Edits to an antibody Fv directed at a DUF4160 protein

The target was a DUF4160 domain-containing protein from the Telluria group, possibly a single domain of it: MATLLRLRGYRFYFHSQVTGEPPHLHVDKDRKSAKFWIESATVVRNVGFSALEVREIVRIIVEYRLDFLRIWNDYFEDA

The site spanned the N-terminal strand, nearby loops and a C-terminal helical stretch that mixes hydrophobic and charged side chains. The starting Fv was: VH: EVQLVESGGGLVQPGGSLRLSCATSGYGVDRRAIHWVRQAPGKGLEWVASIRTRDGTTNYNQRFKGRFTISLDKSKRTAYLQMNSLRAEDTAVYYCASTSRLVFDYWGQGTLVTVSS VL: DIQMTQSPSSLSASVGDRVTITCRASQSNGERRIYIIHWYQQKPGKAPKVLISYADSLESGVPSRFSGSGSGTDFTLTISSLQPEDFATYYCQHISVDSATFGQGTKVEIK

In silico complex, binder last:
């Protein structure tokens, strides 16, 4: 697992397993977890995050989208 | 496991040239990037160049613009660093290293290059 | 160009001390705001060894007294209780597919 950003208690990370899926992020905080597509900033799966928390995570993904996409390409291209 | 063995270091006069070799072996080495990293005596680590074994893409530290060239012979599984127009400041131990998932997890023992009159 | 600034450049400490080393990443054009950071240990005459990857992931075989923290641009390596074998030089490092940059190193010496 590769942690990319910790912000407002959220941890944004990549799972190391190659899946063939589009660029995506895993996010956790305490016992809550979620998966988002990076390009659309849309939730794929949400376990425990409130609607307010999801919106906050989406704002962060949108703000850092170019960084996340660049690192995704670096991480999986070097694999 | 990956193994990396550098060779070709030695004494060279200023303005001279030298080619370093990095013999690679082990499971998965063909899916890694190979790097040269140098360290002047008593100084820190300085990244020099990289080559991806998969497609041959090269990248360079701009500090060495035009003087150093990295290459790979896939059939020999050996990377090279061609160093031209050498200066005293190039005196260093040169390490060959590999990355997987952007981590330098395997390193060679290093080969010493001394540039002196 | 990407700059990695470590602090301090050197320190003296006793066995059992808690040691903290910091690393700040920046780029002159300001474009990058998230950096991939790894920590390496190097002993005299030896090649470096990775301790911590991706800011906070402890590498296999590395003692649990080592930990990493931080994200984005500011990062910390901590040794909770310094041992005799930990006297070494420590480097932070940023990397992408097209470049790698090491910090200047922090030499940890016996007091």
């Amino acid at each position: 697992m590769a942690t990319l950003l910790r912000l407002r208690g959220y941890r944004f990370y990549f799972h190391s397993q190659v899946t063939g899926e589009p660029p995506h992020l895993h996010v956790d905080k305490d016992r809550k977890s979620a998966k988002f597509w990076i390009e659309s900033a849309t939730v794929v799966r949400n376990v425990g995050f409130s609607a307010l928390e999801v919106r906050e995570i989406v704002r962060i993904i949108v703000e850092y989208r170019l960084d996340f996409l660049r690192i995704w390409n670096d991480y999986f291209e070097d694999a | 496991e990956v193994q990396l063995v550098e060779s070709g270091g030695g004494l060279v006069q200023p303005g001279g040239s030298l080619r370093l070799s990095c013999a690679t072996s082990g499971y998965g080495v063909d899916r890694r990037a190979i790097h040269w990293v140098r360290q002047a005596p008593g100084k820190g680590l300085e990244w020099v160049a990289s080559i991806r074994t998969r497609d041959g893409t090269t990248n360079y530290n701009q500090r060495f613009k035009g003087r150093f060239t990295i290459s790979l012979d896939k059939s020999k599984r050996t990377a090279y660093l061609q160093m031209n127009s050498l200066r005293a400041e190039d005196t260093a131990v040169y390490y060959c290293a590999s990355t997987s998932r952007l981590v330098f997890d395997y390193w060679g023992q290093g080969t010493l290059v001394t540039v002196s009159s | 160009d990407i700059q990695m600034t470590q602090s301090p450049s050197s320190l003296s400490a006793s066995v059992g001390d808690r040691v903290t080393i910091t690393c700040r990443a920046s780029q002159s054009n300001g474009e990058r705001r998230i950096y991939i950071i790894h920590w390496y240990q190097q002993k005299p005459g030896k090649a470096p060894k990775v301790l911590i990857s991706y800011a906070d992931s402890l590498e296999s075989g590395v003692p649990s007294r080592f930990s990493g923290s931080g994200s984005g641009t500011d990062f910390t390596l901590t040794i909770s209780s310094l041992q005799p074998e930990d006297f070494a030089t420590y480097y932070c490092q940023h990397i992408s597919v097209d470049s790698a940059t090491f910090g200047q190193g922090t030499k940890v010496e016996i007091k």

All structures and binding effects were computed rather than measured, and may be mistaken. Numbering is sequential along each chain. Binder residues are marked VH or VL, and unmarked residues are the target's.

The variant VH p.Arg54His/p.Ser100His with VL p.Arg32Glu/p.Tyr54Leu was far less likely to bind than the start, by the model. VL Tyr54 had rested against Ala2 and Tyr75, and VL Arg32 had sat near the like-charged Arg70. The variant could not be placed reliably, so the cause remained unresolved.

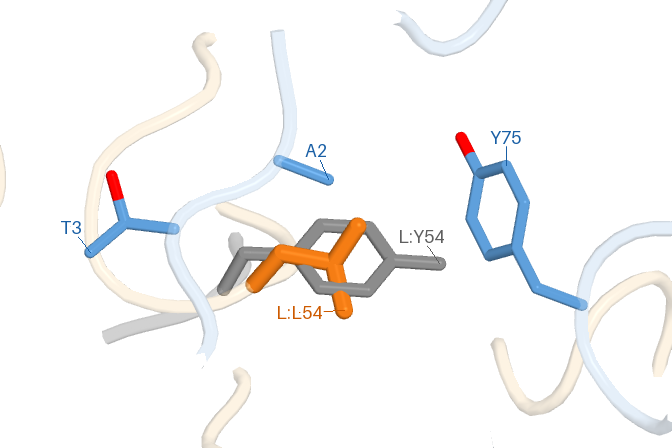
VL p.Tyr54Leu beside Ala2, Thr3 and Tyr75, with the old side chain gray, the new one orange and target residues blue. Only one of the repeated predictions is pictured each time, with dashes for its possible hydrogen bonds; a bond that most other predictions lack is treated as absent in the text.

With VL p.Ile36Ala, predicted binding was weaker. This CDR-L1 isoleucine had packed against Ile71, whereas alanine kept no steady contact. The Fv shifted and VH Leu102 lost Asp78, suggesting that a methyl group was too short to seat the binder on the helix.

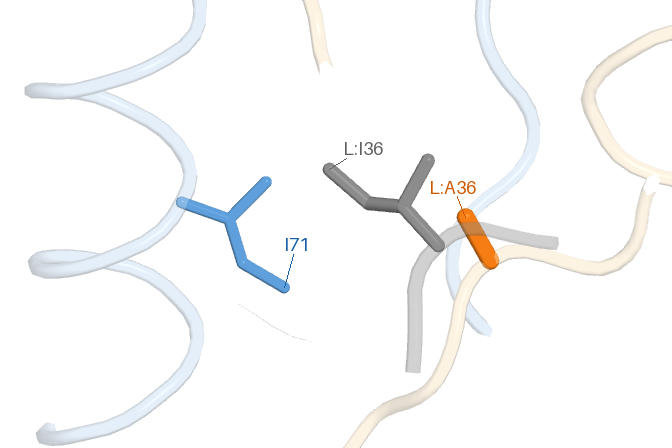
VL p.Ile36Ala beside target Ile71.

VL p.Asp56Glu raised predicted affinity and gave the new working design. In CDR-L2, glutamate preserved the salt bridge to Arg6 and added packing against Thr3. Its extra methylene probably improved its reach along the target strand.

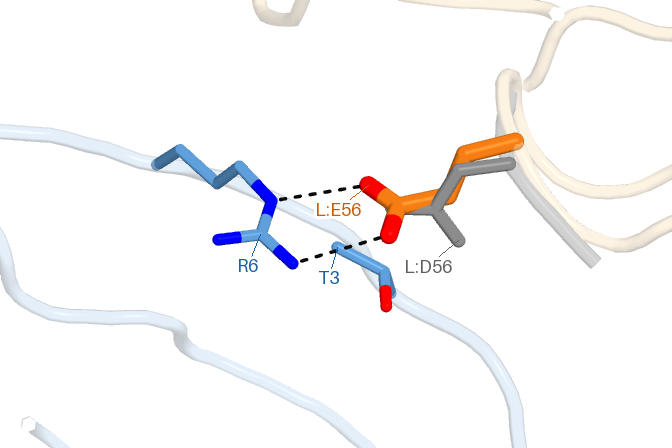
VL p.Asp56Glu beside target Thr3 and Arg6.

Combining VH p.Arg52Asn/p.Ser100Asn with VL p.Arg33Val/p.Val97Tyr left predicted binding about the same, and the edits were not kept. Salt bridges disappeared from VH Arg52 to Glu77 and from VL Arg33 to Glu63 and Asp67. Either these were dispensable, or new contacts, including VL Tyr97 against Arg70, compensated.

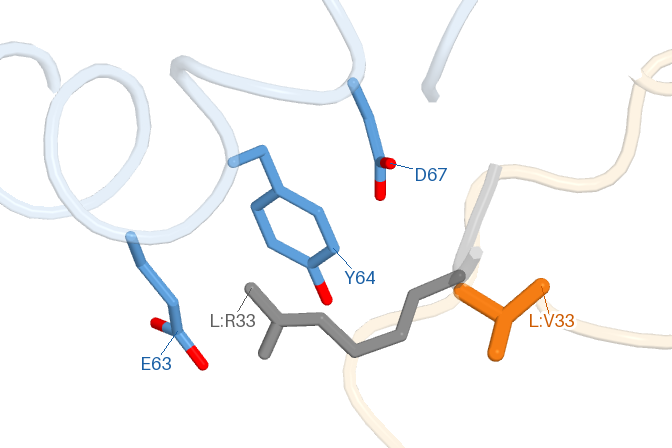
VL p.Arg33Val beside target Glu63, Tyr64 and Asp67.

VL p.Ile34Tyr was computed to be strongly unfavorable. The CDR-L1 isoleucine had nestled among Leu5, Tyr64, Asp67, Phe68 and Ile71, and tyrosine lost both aromatic partners. The space between strand and helix apparently suited a compact aliphatic group better than a long, polar-tipped ring.

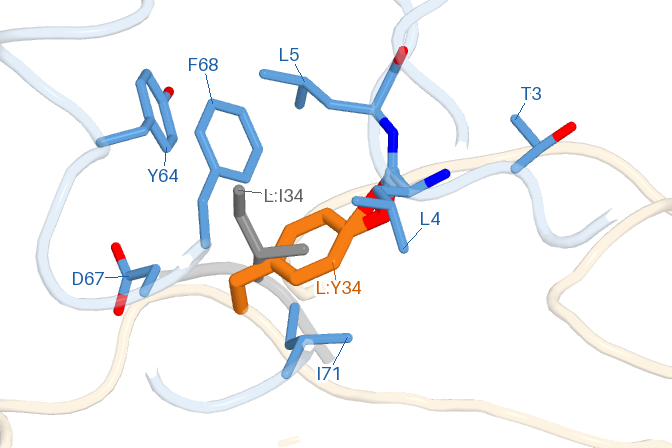
VL p.Ile34Tyr among target Leu5, Tyr64, Asp67, Phe68 and Ile71.

For VL p.Arg33Gln/p.Ile34Arg/p.Tyr54Leu/p.Ser96Thr, predicted affinity fell sharply. No dependable binding geometry emerged. Placing a charge in the largely hydrophobic surroundings of VL Ile34 was a plausible cost, but could not be separated from the other edits, including removal of the VL Tyr54 ring.

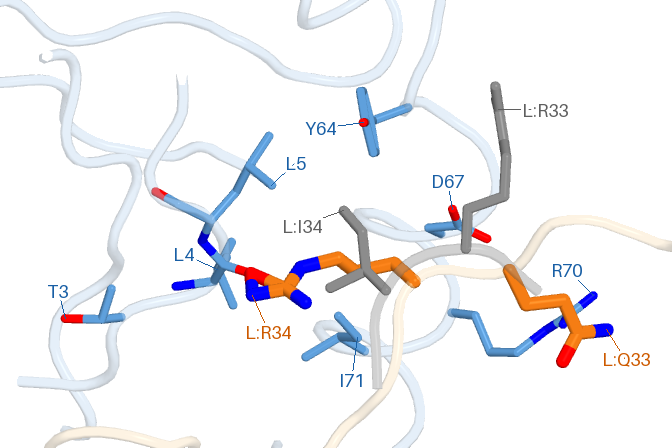
VL p.Arg33Gln/p.Ile34Arg near target Leu5, Tyr64, Asp67 and Ile71.

VH p.Ala33Lys/p.Ser100Lys/p.Leu102Met with VL p.Ile36Leu strengthened predicted binding, and all four edits entered the working design. VH Lys33 formed a salt bridge from CDR-H1 to Asp74, where alanine had only grazed Asp78. VL Leu36 retained Ile71 and also reached Leu4, and VL Asp98 paired with Arg70. VH Lys100 stayed marginal, while VH Met102 kept Asp74 but lost Tyr75 and Asp78. Better charge pairing and packing between strand and helix may both have helped, though no edit was isolated.

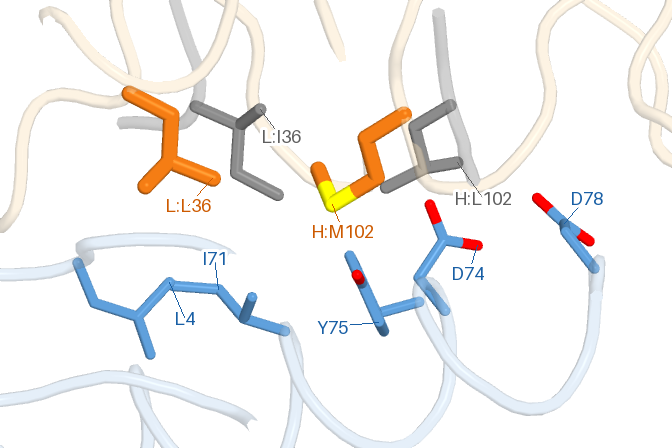
VH p.Leu102Met and VL p.Ile36Leu with target Leu4, Ile71, Asp74, Tyr75 and Asp78.

VH p.Arg52Lys with VL p.Tyr54His/p.Glu56Gly/p.Asp98Leu made predicted binding much weaker. The salt bridges from VL Glu56 to Arg6 and from VL Asp98 to Arg70 vanished, as did that from VH Lys33 to Asp74. VL His54 hydrogen-bonded to Tyr75 but no longer reached Leu4. These losses seemingly outweighed a new bridge from VH Lys52 to Glu77.

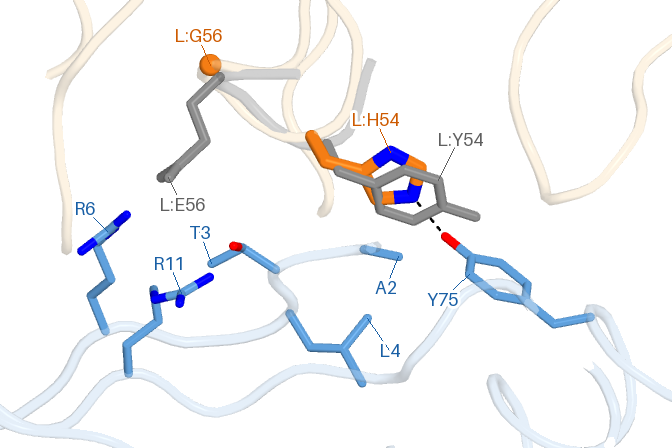
VL p.Tyr54His/p.Glu56Gly near target Ala2, Thr3, Leu4, Arg6 and Tyr75.

VH p.Ile34Thr was computed to be roughly neutral and was not adopted. Neither side chain at this CDR-H1 position engaged the target steadily, and a loss of packing between VH Arg54 and Glu77 had little apparent cost.

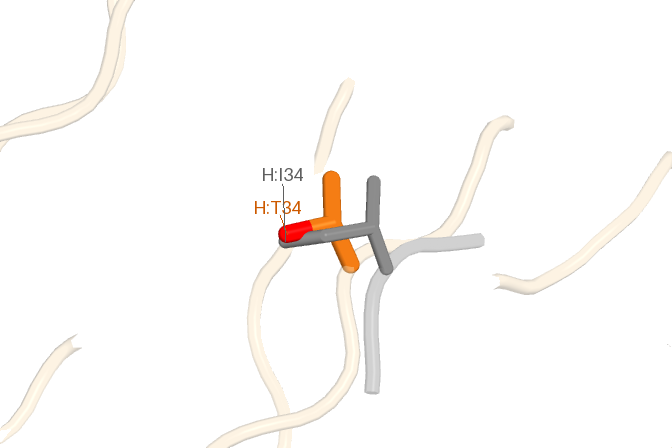
VH p.Ile34Thr, with no target residue close enough to draw.

The pair VH p.Arg101Leu and VL p.Tyr35Phe lowered predicted affinity. In CDR-H3, leucine still lay against Tyr75 and added Ala79, but could not replace arginine's hydrogen bond to the Ser16 backbone. VL Tyr35 had only brushed Leu4, so the lost bond seemed the likelier explanation, although the edits were not tested separately.

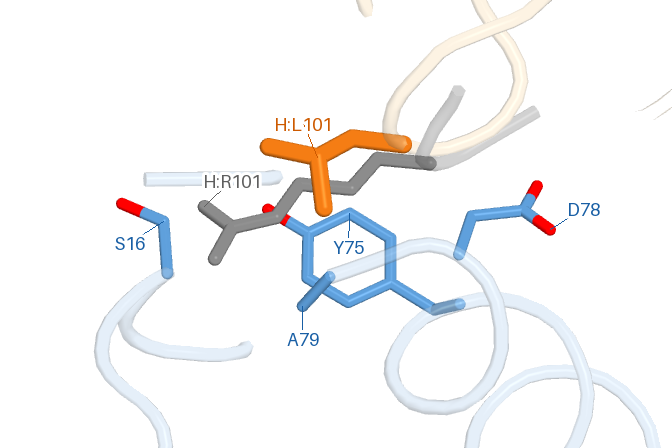
VH p.Arg101Leu beside target Ser16, Tyr75, Asp78 and Ala79.

With VH p.Arg54Gly/p.Arg101Asn and VL p.Leu36Phe/p.Val97Ile, the Fv was much less likely to bind, by the model. The VH edits removed a salt bridge to Glu77 and the hydrogen bond to Ser16. Both larger VL side chains kept their packing partners, but the binder moved and VL Tyr54 left Tyr75. Lost polar anchors and added bulk may each have contributed.

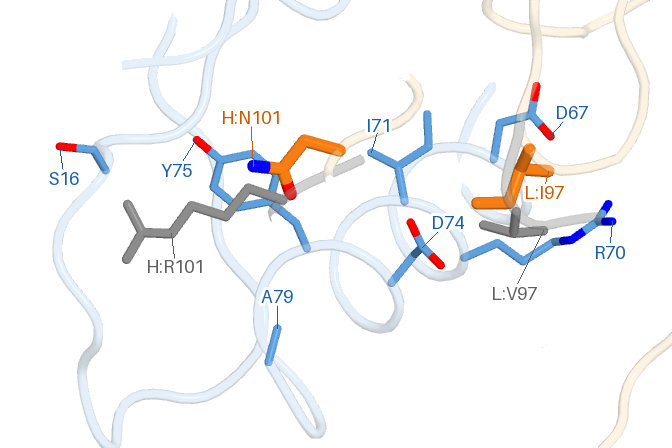
VH p.Arg101Asn and VL p.Val97Ile with target Ser16, Arg70, Ile71, Asp74 and Tyr75.

After VH p.Arg31Leu with VL p.Tyr35Asp, predicted affinity was essentially unchanged, and the working design stood. VH Arg31 had merely skimmed the target's C-terminus, and leucine made no lasting contact. VL Asp35, like the tyrosine, hardly met Leu4. Both positions appeared peripheral.

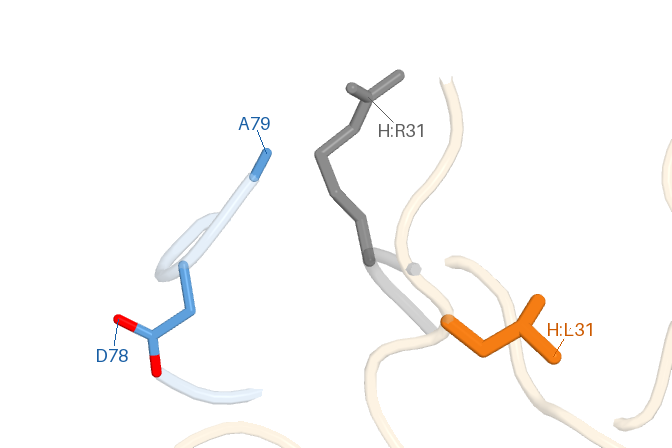
VH p.Arg31Leu near target Asp78 and Ala79.

The set VL p.Arg32Tyr/p.Tyr54Asp/p.Val97Thr/p.Asp98Gln was computed to be highly unfavorable. VL Asp54 kept Ala2 but lost Leu4 and Tyr75, consistent with a small carboxylate covering a hydrophobic surface poorly. VL Leu36 also lost its packing. The hydrogen bond from VL Arg32 to Tyr64 and the CDR-L3 salt bridge to Arg70 were gone too, leaving several possible causes.

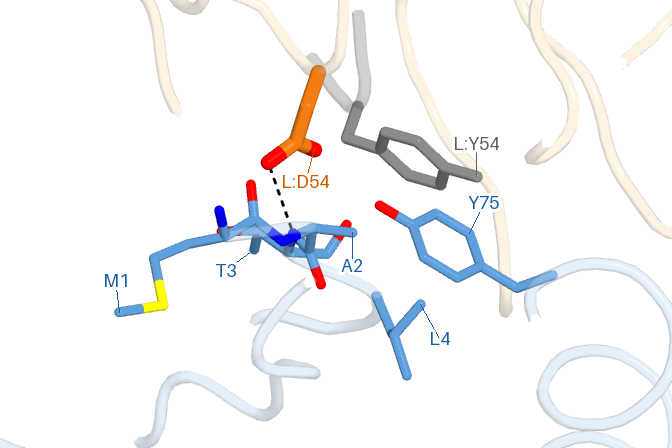
VL p.Tyr54Asp beside target Ala2, Leu4 and Tyr75.

Predicted affinity with VH p.Asp105Ala and VL p.Ile95Gln rose, and both edits joined the working design. Neither CDR3 position contacted the target steadily before or after, so direct contacts did not explain the gain. Elsewhere, VH Arg32 gained packing against Asp78 and VH Met102 against Tyr75. The loops may have adjusted, or removing a negative charge may have suited the acidic helix.

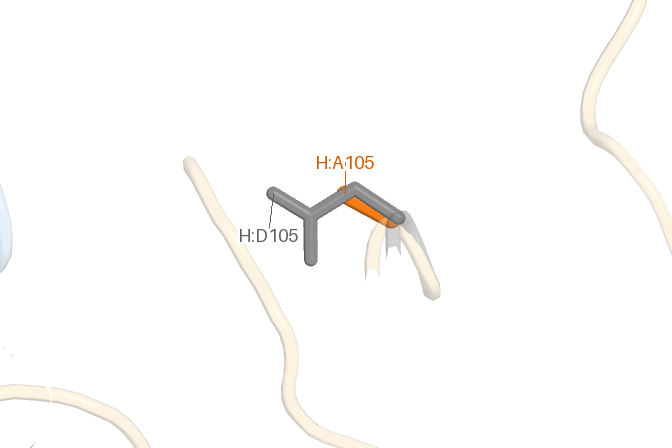
VH p.Asp105Ala, with no target residue near enough to show.

VH p.Arg101Phe with VL p.Leu36Pro/p.Tyr54Ala/p.Glu56Asp gave far weaker predicted binding. VL Pro36 and VL Ala54 gave up the packing against Ala2, Leu4, Ile71 and Tyr75 that their predecessors had supplied. VH Phe101 still touched Ser16 and Tyr75 but lacked the hydrogen bonds to Ser16 and Asp78, and VL Asp56 held Arg6 without Thr3. The losses probably accumulated.

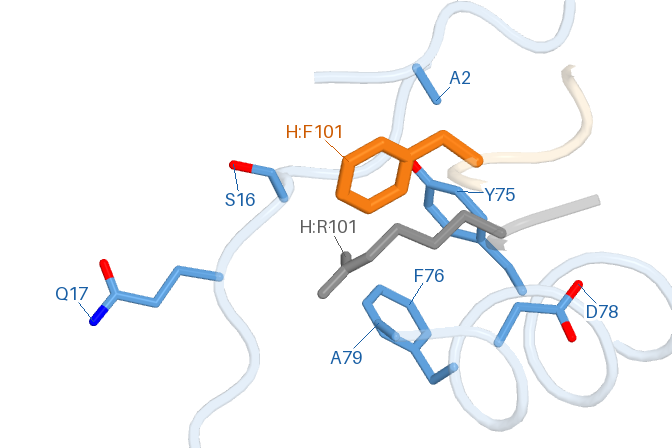
VH p.Arg101Phe near target Ser16, Tyr75, Phe76 and Asp78.

Under VL p.Leu36Pro/p.Tyr54Lys, predicted affinity fell steeply. The complex could not be modelled with confidence. The original side chains had together covered Ala2, Leu4, Ile71 and Tyr75, a surface presumably ill served by a backbone-constraining proline and a charged lysine.

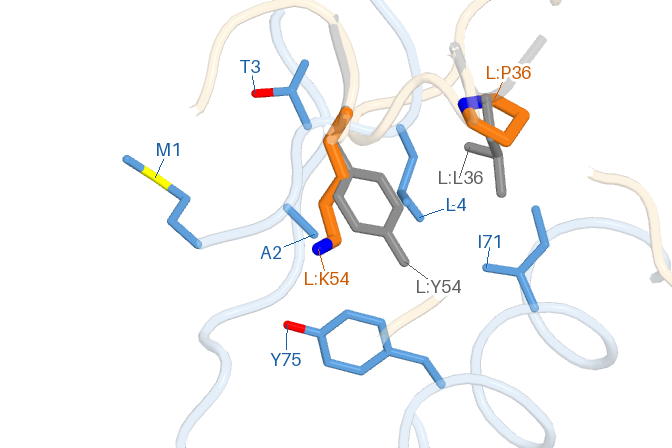
VL p.Leu36Pro/p.Tyr54Lys laid onto the working design's pose, near target Ala2, Leu4, Ile71 and Tyr75.

The best design overall carried VH p.Ala33Lys/p.Ser100Lys/p.Leu102Met/p.Asp105Ala and VL p.Ile36Leu/p.Asp56Glu/p.Ile95Gln. Its predicted binding was far stronger than that of the start, and its interface was modelled confidently. Its sequence was: VH: EVQLVESGGGLVQPGGSLRLSCATSGYGVDRRKIHWVRQAPGKGLEWVASIRTRDGTTNYNQRFKGRFTISLDKSKRTAYLQMNSLRAEDTAVYYCASTKRMVFAYWGQGTLVTVSS VL: DIQMTQSPSSLSASVGDRVTITCRASQSNGERRIYLIHWYQQKPGKAPKVLISYAESLESGVPSRFSGSGSGTDFTLTISSLQPEDFATYYCQHQSVDSATFGQGTKVEIK

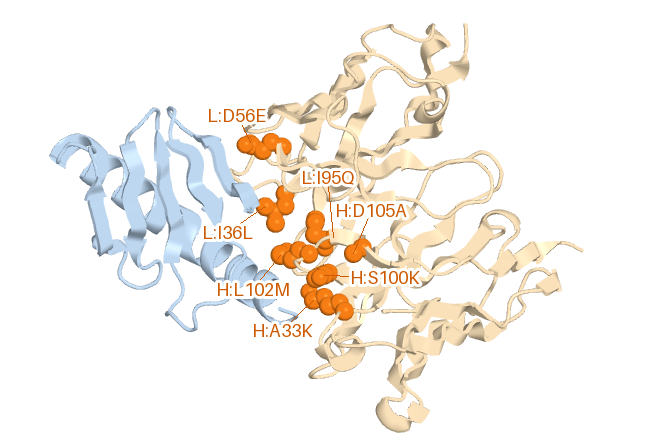
The final complex, with the target pale blue, the binder pale orange and side chains that differ from the start as orange spheres.

The predictions favored a hydrophobic center over target Leu4, Ile71 and Tyr75. It was built from a compact aliphatic residue at VL Ile34, a side chain long enough to span strand and helix at VL Leu36, and an aromatic ring at VL Tyr54, with VH Met102 and VL Val97 also lining the helix. Around it, they favored glutamate over aspartate at VL position 56 to reach Thr3 as well as Arg6, and VH Arg101 to combine packing against Tyr75 with a hydrogen bond to Ser16. Basic VH residues, including VH Lys33, faced the acidic Asp74, Glu77 and Asp78, although not every salt bridge appeared necessary.

The clearest changes to avoid, by the model, were tyrosine at VL position 34 and alanine at VL position 36, each tested alone. Every variant that replaced VL Tyr54 or VH Arg101, or put proline at VL position 36, also had weaker predicted binding, though always alongside other edits.